Interviewer: The target is a DUF7683 domain-containing protein from Sulfurospirillum halorespirans, possibly only one domain of it. The binder is a nanobody, and each chain is numbered sequentially from its first residue.

Target sequence: MNMIIYEIECYEKKSDKYVKSISLPNNGDKFYRNFLNIEDNNLPMYGIEITPEIQKKFKMELNIDIDINKYYCIFAELSQ

Starting nanobody: QVQLVESGGGLVQAGGSLRLSCAASGAIDDNYAMTWFRQAPGKEREFVAAVLFINDRTTYLPSVKGRFTISRDNAKNTVYLQMSSLKPEDTAVYYCGGVPGGIPYRPSKIDYWGQGTQVTVSS

Predicted structure:
């Protein structure tokens, strides 16, 4: 059985090496599409860069800190 | 220097299965990631699946979730894409990509590409 999880993946900016993941609430595909302003339901939900605007939304709405100054961070919908 | 060679493509009926292989030559460490992209005529390359070697985490294009599985054989430096329940919409050239310590989701971040293998799904 495949489970869907949501994460922020953090990478070193210069080397692009993976550093860590931040677990996100399992709020579902529809929630995160609206949250990330991805209106087309046919667009994939992976590799979406965390911009300063999206960082602020995560802090304000979910109280999740994402250090985009230190890391290159992306949103990923994963199938386990 | 890494070289990637895809194989396993072909013509298959809708609902059928194929297993693509990507053999890597060169030094591969735990920070490496390998990815599959596909490109239909006249379209941009589209991410399909990736595996990160550090922790074997995988990710998939939502439209292939449950139908495609990416896996690796560390002993052979080979990554596989098992494709099942194939649809005509899956018709494309499939490319293997390699990213030493990098981000596997963006074509511009992929350091090494294979030559591609054609997958054609007939209705």

What does the site look like?

Designer: It centres on target strands: I5, E7, E9 and Y11, then Y72, I74 and the C-terminal stretch E77 to Q80. Loops carrying D16, K17, Y18 and N41 to P44 flank them. So aromatic and nonpolar patches sit among acidic side chains. No nanobody here has been made or tested; the structures and the effects on binding are all computed. The starting design, our first baseline, has no reliably predicted pose.

Interviewer: Begin in CDR2 with I54F and R57I together. How do they change the binder's engagement with the target?

Designer: They are predicted to weaken it. Neither the baseline nor the variant has a trustworthy pose, so there are no contacts to explain the drop. The changes do remove a positive charge near an acidic site, which may matter. The baseline stays.

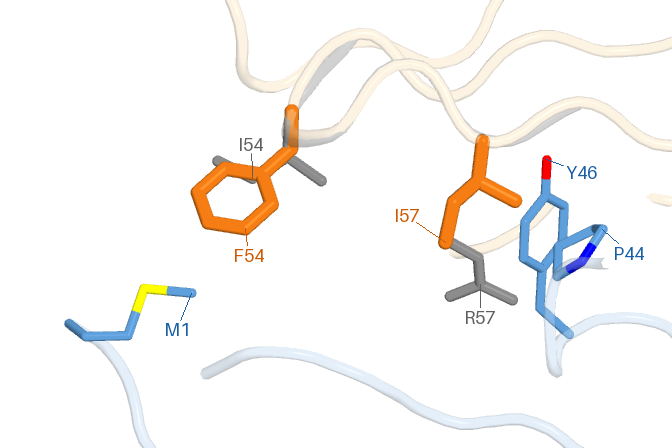
Close-up of I54F and R57I, old side chains gray, new ones orange and target residues M1, P44 and Y46 blue, with the old binder laid onto the new pose. Throughout, dashed lines are the polar contacts of just the one model drawn; the text follows the consensus of the predictions, so the two can differ.

Interviewer: Next, T58K in CDR2 with I103Y and R106L in CDR3. Do these damage binding?

Designer: No; predicted binding is about the same. The variant does gain a readable interface: K58 pairs backbone to backbone with the target's S79, while Y103 lies against Y11, G47, Y72 and I74 and hydrogen-bonds to Y72 and G47's backbone. L106 makes no lasting contact. Why these contacts bring no predicted gain is unclear, and the baseline stays.

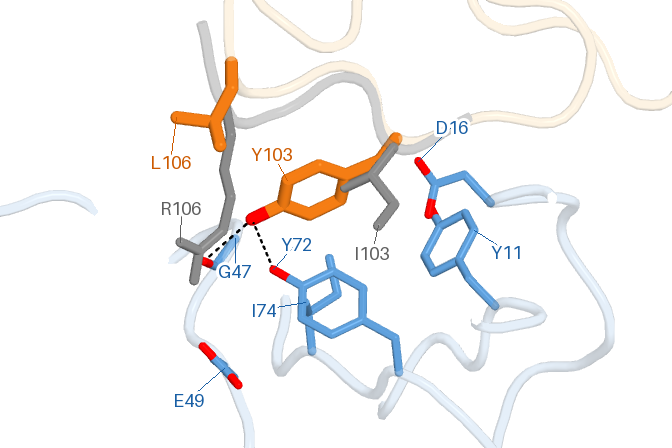
Close-up of I103Y and R106L, with target residues Y11, D16, G47, E49, Y72 and I74.

Interviewer: Now L52R alone, in CDR2. Is binding lower or higher?

Designer: Higher, and by a large margin, in the prediction. R52 hydrogen-bonds to the target's Y11 and rests against Y18. The old pose is too uncertain for comparison, but leucine's nonpolar side chain could not make that hydrogen bond, a likely part of the gain. R52 is carried forward in the new baseline.

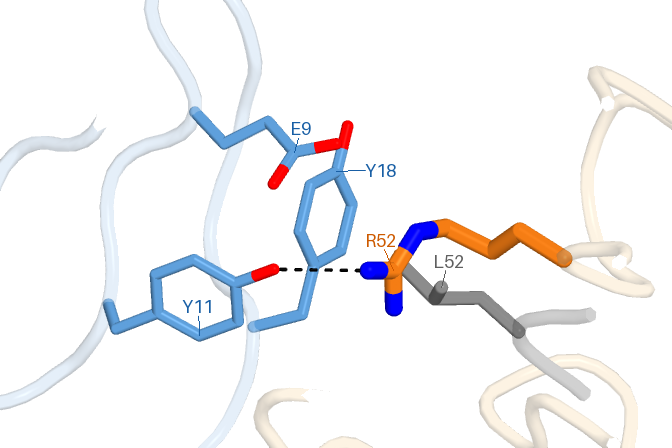
Close-up of L52R, with target residues E9, Y11 and Y18.

Interviewer: On that baseline, take R106I in CDR3. Which direction does binding move?

Designer: No clear direction; it is predicted to stay about the same. R106 only grazes the target's G47 and Y72, and I106 only grazes Y72. With so little contact to lose, swapping charge for a nonpolar side chain probably matters little here. The baseline keeps R106.

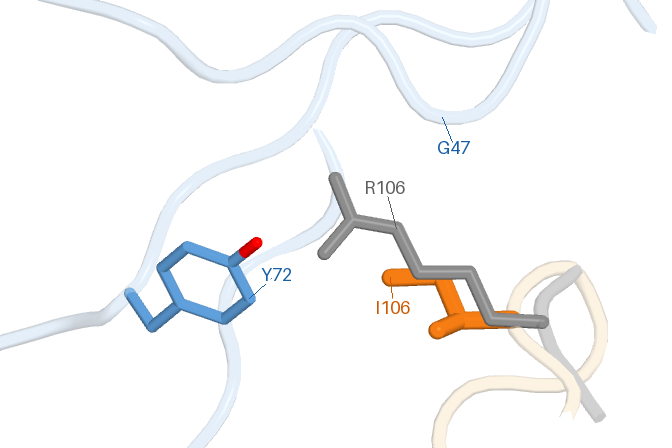
Close-up of R106I, with target residues G47 and Y72.

Interviewer: Consider N31S in CDR1 with Y105G and K109A in CDR3. Do they raise, lower or preserve binding?

Designer: They lower it sharply, by prediction. Y105 had hydrogen-bonded to the target's E9 and covered E9, Y46 and G47; G105 keeps only a light touch on Y46. K109's salt bridge with D16 goes too, since alanine has no charge. Position 31 has no lasting contact either way. R52 gains a salt bridge with E9, yet the variant still loses. The three changes can't be separated here, and the baseline stays.

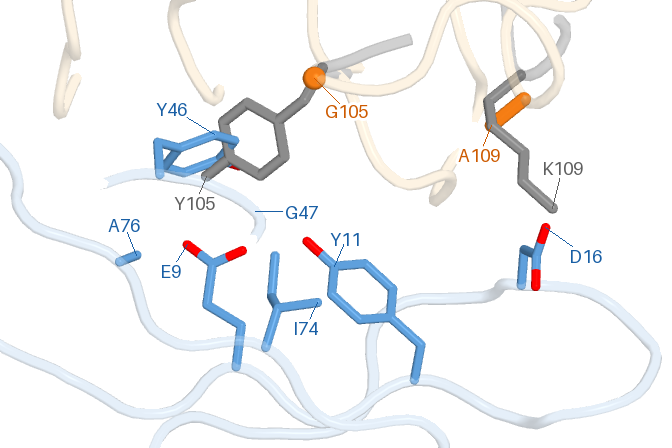
Close-up of Y105G and K109A, with target residues E9, Y11, D16, Y46, G47, I74 and A76.

Interviewer: I103L in CDR3 is a subtle one. How does it change engagement?

Designer: It is predicted to weaken it. I103 nestles against the target's Y11, D16, Y72 and I74, whereas L103 has no lasting contact in this model. The two side chains are equally nonpolar and equal in size, so their different shapes may be what counts. A new salt bridge from R52 to E9 doesn't make up for it. The baseline keeps I103.

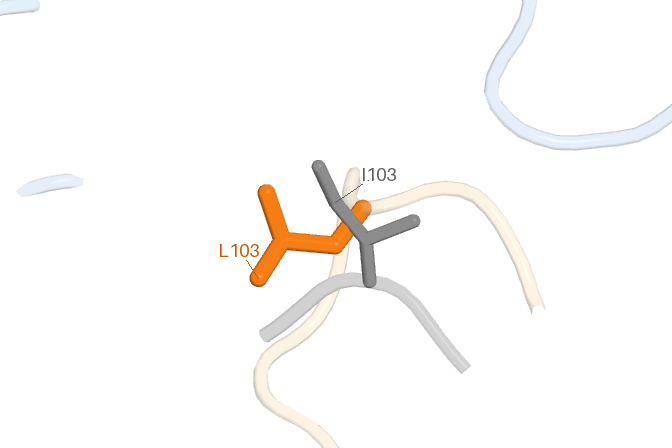
Close-up of I103L, with the old binder laid onto the new pose and no target residue close enough to draw.

Interviewer: What if I103L comes with Y105G and P107L, all in CDR3? Is binding damaged?

Designer: Yes, severely, according to the prediction. The whole pose shifts. L103 now meets the target's Y46 and I74, G105 loses everything Y105 held, and position 107 touches nothing before or after. R52's hydrogen bond to Y11 and G101's backbone pairing with Y18 also disappear. Losing the tyrosine's aromatic ring is a plausible contributor, but the trio can't be untangled. The baseline stays.

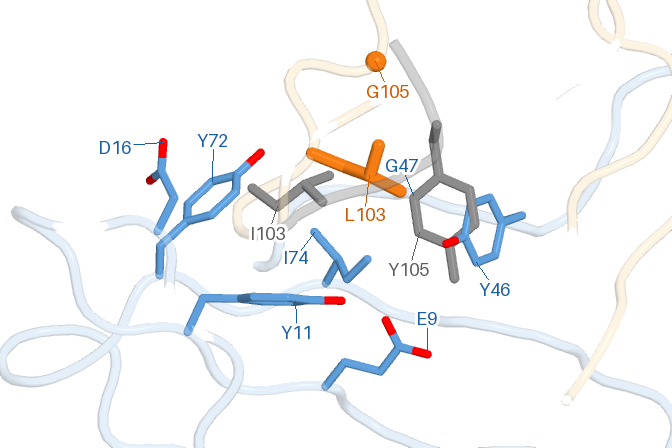
Close-up of I103L and Y105G, with target residues E9, Y11, D16, Y46, G47, Y72 and I74.

Interviewer: Then R57L in CDR2 with G101W and G102M in CDR3. Lower or higher?

Designer: Much lower, in the prediction, and the pose is no longer reliable. In the baseline, R57 forms a salt bridge with the target's E7 and lies along I5, L78 and Q80. G101 pairs with Y18 through the backbone, and G102 lightly touches Y11 and D16. Leucine can't replace arginine's charge, but the two larger CDR3 side chains could be equally to blame. The baseline stays.

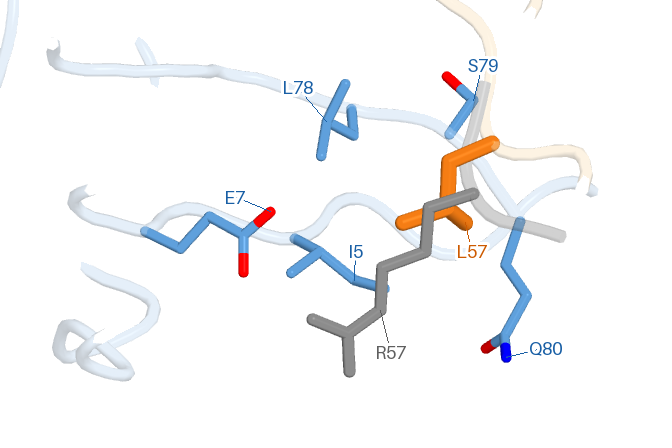
Close-up of R57L, with target residues I5, E7, L78, S79 and Q80.

Interviewer: Let's isolate Y105G. Which way does binding go?

Designer: Steeply downward, by prediction. With no side chain, G105 makes none of Y105's contacts with the target's E9, Y46 and G47. R52 swings its interactions towards E7 and E9 and gives up its hydrogen bond to Y11. This variant has one change, so the loss belongs to Y105G, presumably because ring and polar group vanish together. The baseline keeps Y105.

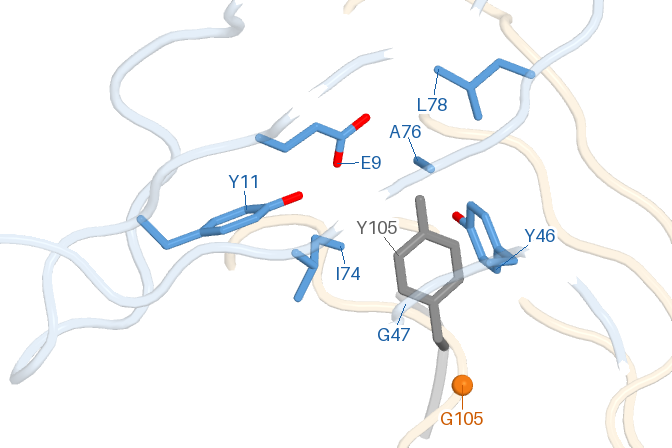
Close-up of Y105G, with target residues E9, Y11, Y46, G47, I74, A76 and L78.

Interviewer: N55G in CDR2, plus I103L and R106I in CDR3: raise, lower or preserve?

Designer: They lower it, in the prediction. Position 55 brushes the target's Q80 with either residue. L103 keeps Y11, Y72 and I74 but loses D16, and I106 drops R106's faint contacts. R52 again picks up E9. These small contact differences don't fully explain the result, and no single change can be blamed. The baseline stays.

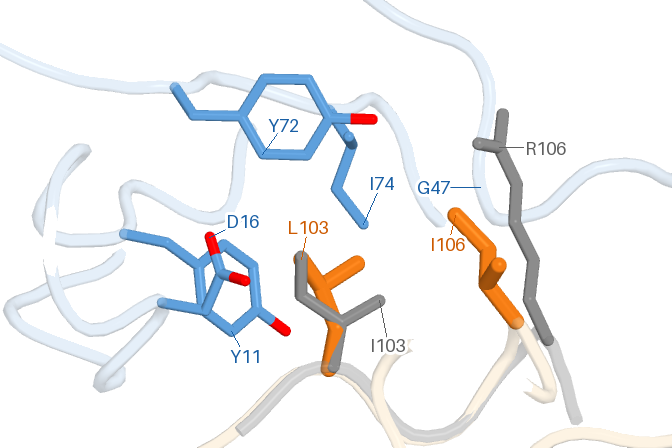
Close-up of I103L and R106I, with target residues Y11, D16, G47, Y72 and I74.

Interviewer: Now N31D and A33S in CDR1, with R106I again. How does engagement change?

Designer: It is predicted to strengthen. Neither CDR1 position has lasting target contact before or after, and I106 still only grazes Y72. Elsewhere, R52 gains a salt bridge with the target's E9 and T59's side chain hydrogen-bonds to E77's backbone. R106I alone was neutral, so the CDR1 changes may contribute, though how is unclear. D31, S33 and I106 join R52 in the new baseline.

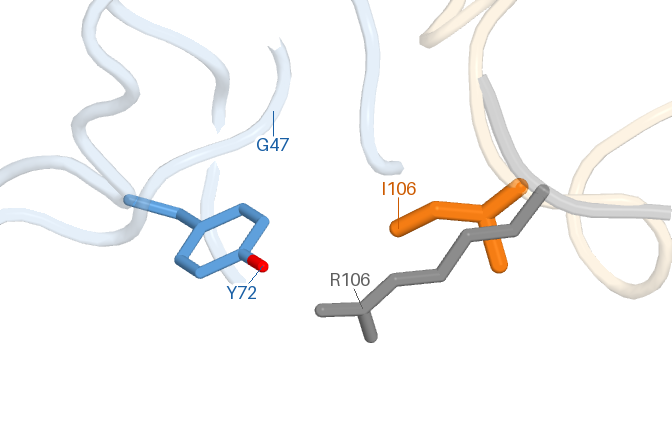
Close-up of R106I, with target residues G47 and Y72.

Interviewer: Does Y105G damage binding on this baseline?

Designer: Yes, heavily, by prediction. Y105's hydrogen bond to the target's E9 and its cover over E9 and G47 go, leaving a slight touch on Y46. New contacts from F47 to P44 and from T59 to L78 don't compensate. Losing the aromatic, polar side chain again looks costly, so Y105 stays in the baseline.

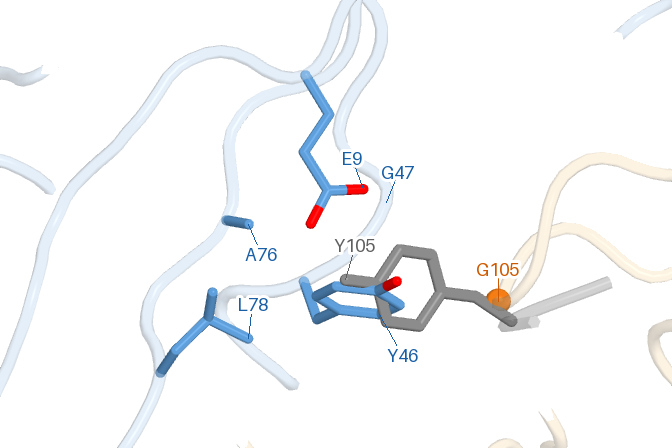
Close-up of Y105G, with target residues E9, Y46, G47, A76 and L78.

Interviewer: And P107L alone, in CDR3? Lower or higher?

Designer: Lower, in the prediction. Neither P107 nor L107 has lasting contact with the target. R57 loses its contact with Q80 while R52 gains one with Y18, which hardly explains the drop. The baseline keeps P107.

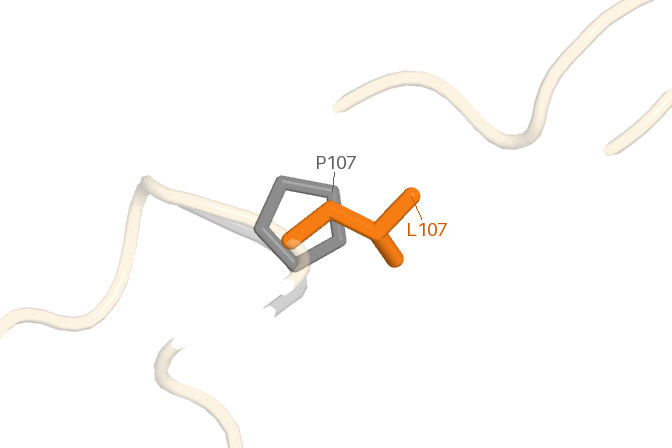
Close-up of P107L, with no target residue close enough to draw.

Interviewer: I103L alone, on this baseline. Which direction?

Designer: Well downward, by prediction. L103 still meets the target's Y11, Y72 and I74 but loses D16, and T59 gives up its bond to E77's backbone. T58 gains one to S79's backbone. The nonpolar contact mostly survives, so side-chain shape is only a tentative reason. The baseline keeps I103.

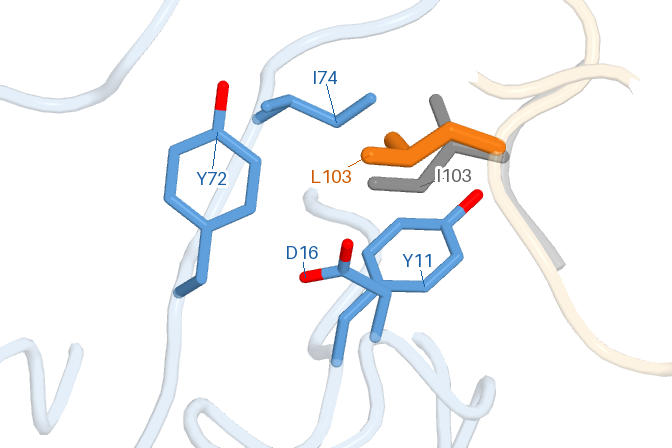
Close-up of I103L, with target residues Y11, D16, Y72 and I74.

Interviewer: Consider P100E with G101L in CDR3. Raise, lower or preserve?

Designer: They raise it, in the prediction. Position 100 keeps its backbone hydrogen bond to the target's K17, and position 101 keeps its backbone pairing with Y18. What's new is L101's side chain against Y18, a nonpolar contact glycine can't offer. N55's backbone also bonds to Q80, while I103 loses D16. The pair shares the credit, and E100 and L101 enter the baseline.

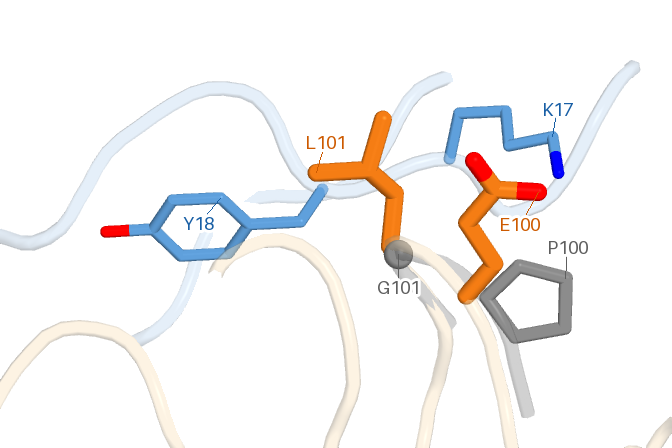
Close-up of P100E and G101L, with target residues K17 and Y18.

Interviewer: Put glycine back with L101G, and add I103L. How does engagement change?

Designer: It is predicted to weaken greatly. G101 keeps the backbone pairing but loses the side-chain contact with the target's Y18. L103 holds Y11 and Y72 and adds I74. Bonds from N55 to Q80 and T59 to E77 disappear. Less nonpolar cover on Y18 may contribute, but two changes are mixed. The baseline stays.

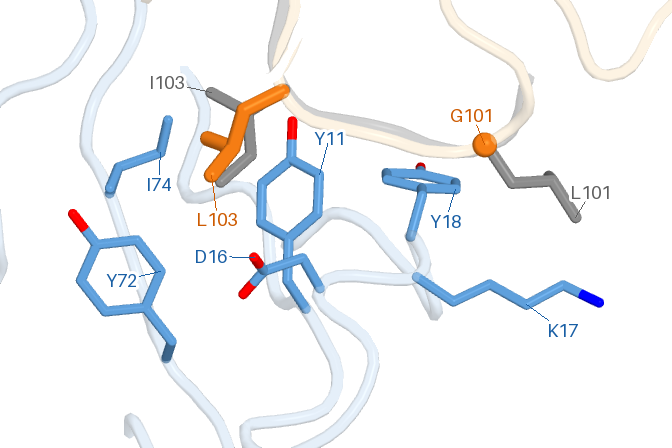
Close-up of L101G and I103L, with target residues Y11, D16, K17, Y18, Y72 and I74.

Interviewer: P107L once more, on the current baseline. Is binding damaged?

Designer: Yes, it is predicted to suffer. Position 107 still has no lasting target contact. The losses are remote: R52 from L78, N55 from Q80 and T59 from E77. How the change reaches them isn't clear from the contacts. P107 stays.

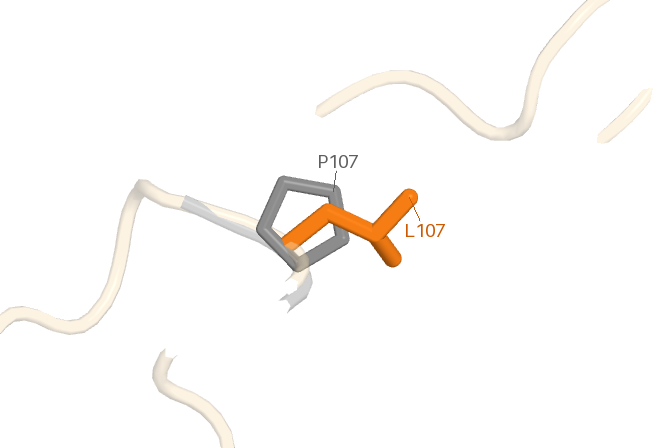
Close-up of P107L, with no target residue close enough to draw.

Interviewer: Last, I103L alone on this baseline. Lower or higher?

Designer: Lower, by prediction. L103 keeps the target's Y11 and Y72 and even adds I74, but T59 loses its bond to E77's backbone and Y105 loses some contact with E9. The direct contacts don't account for the drop; a poorer fit of leucine's shape is only a guess. I103 stays.

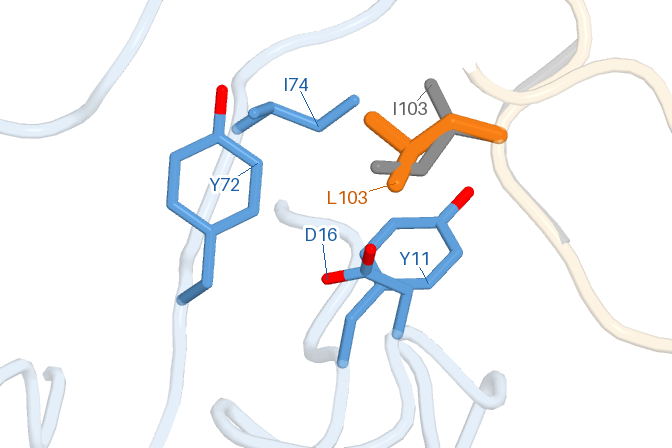
Close-up of I103L, with target residues Y11, D16, Y72 and I74.

Interviewer: So which design finishes as the overall best?

Designer: The variant that brought in E100 and L101, which also carries D31, S33, R52 and I106. It is predicted to bind far better than the start.

Final nanobody: QVQLVESGGGLVQAGGSLRLSCAASGAIDDDYSMTWFRQAPGKEREFVAAVRFINDRTTYLPSVKGRFTISRDNAKNTVYLQMSSLKPEDTAVYYCGGVELGIPYIPSKIDYWGQGTQVTVSS

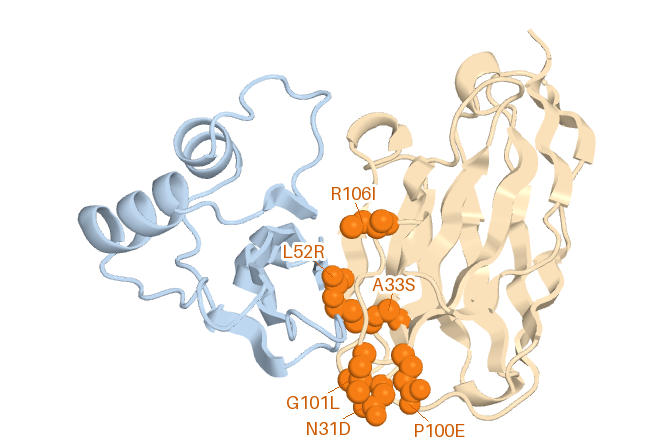
The whole final complex, target pale blue and binder pale orange, with side chains that differ from the start as orange spheres.

Interviewer: What does this target want from a binder?

Designer: The predictions favor positive charge in CDR2, facing the acidic strands. R52 is the clearest case: it wins alone and ends up bridging E9. R57 bridges E7 and covers I5, L78 and Q80; replacing it coincides with losses, though always alongside other changes.

In CDR3, position 105 needs an aromatic side chain that can also hydrogen-bond, as Y105 does with E9 beside Y46 and G47. Glycine there is heavily penalized, alone or in company. Position 103 favors isoleucine against Y11 and Y72; leucine loses every time, even when most contacts remain. Keep P107 too, though the contacts don't say why. K109 pairs with D16, but its value is never isolated.

A nonpolar side chain at 101 seems to suit Y18, with credit shared with E100. Position 106 tolerates isoleucine. D31 and S33 come with a gain nobody can yet assign. Above all, avoid trading away Y105 or the CDR2 charges, and don't take one new salt bridge as proof of improvement: R52 reaches E9 in several losing variants as well.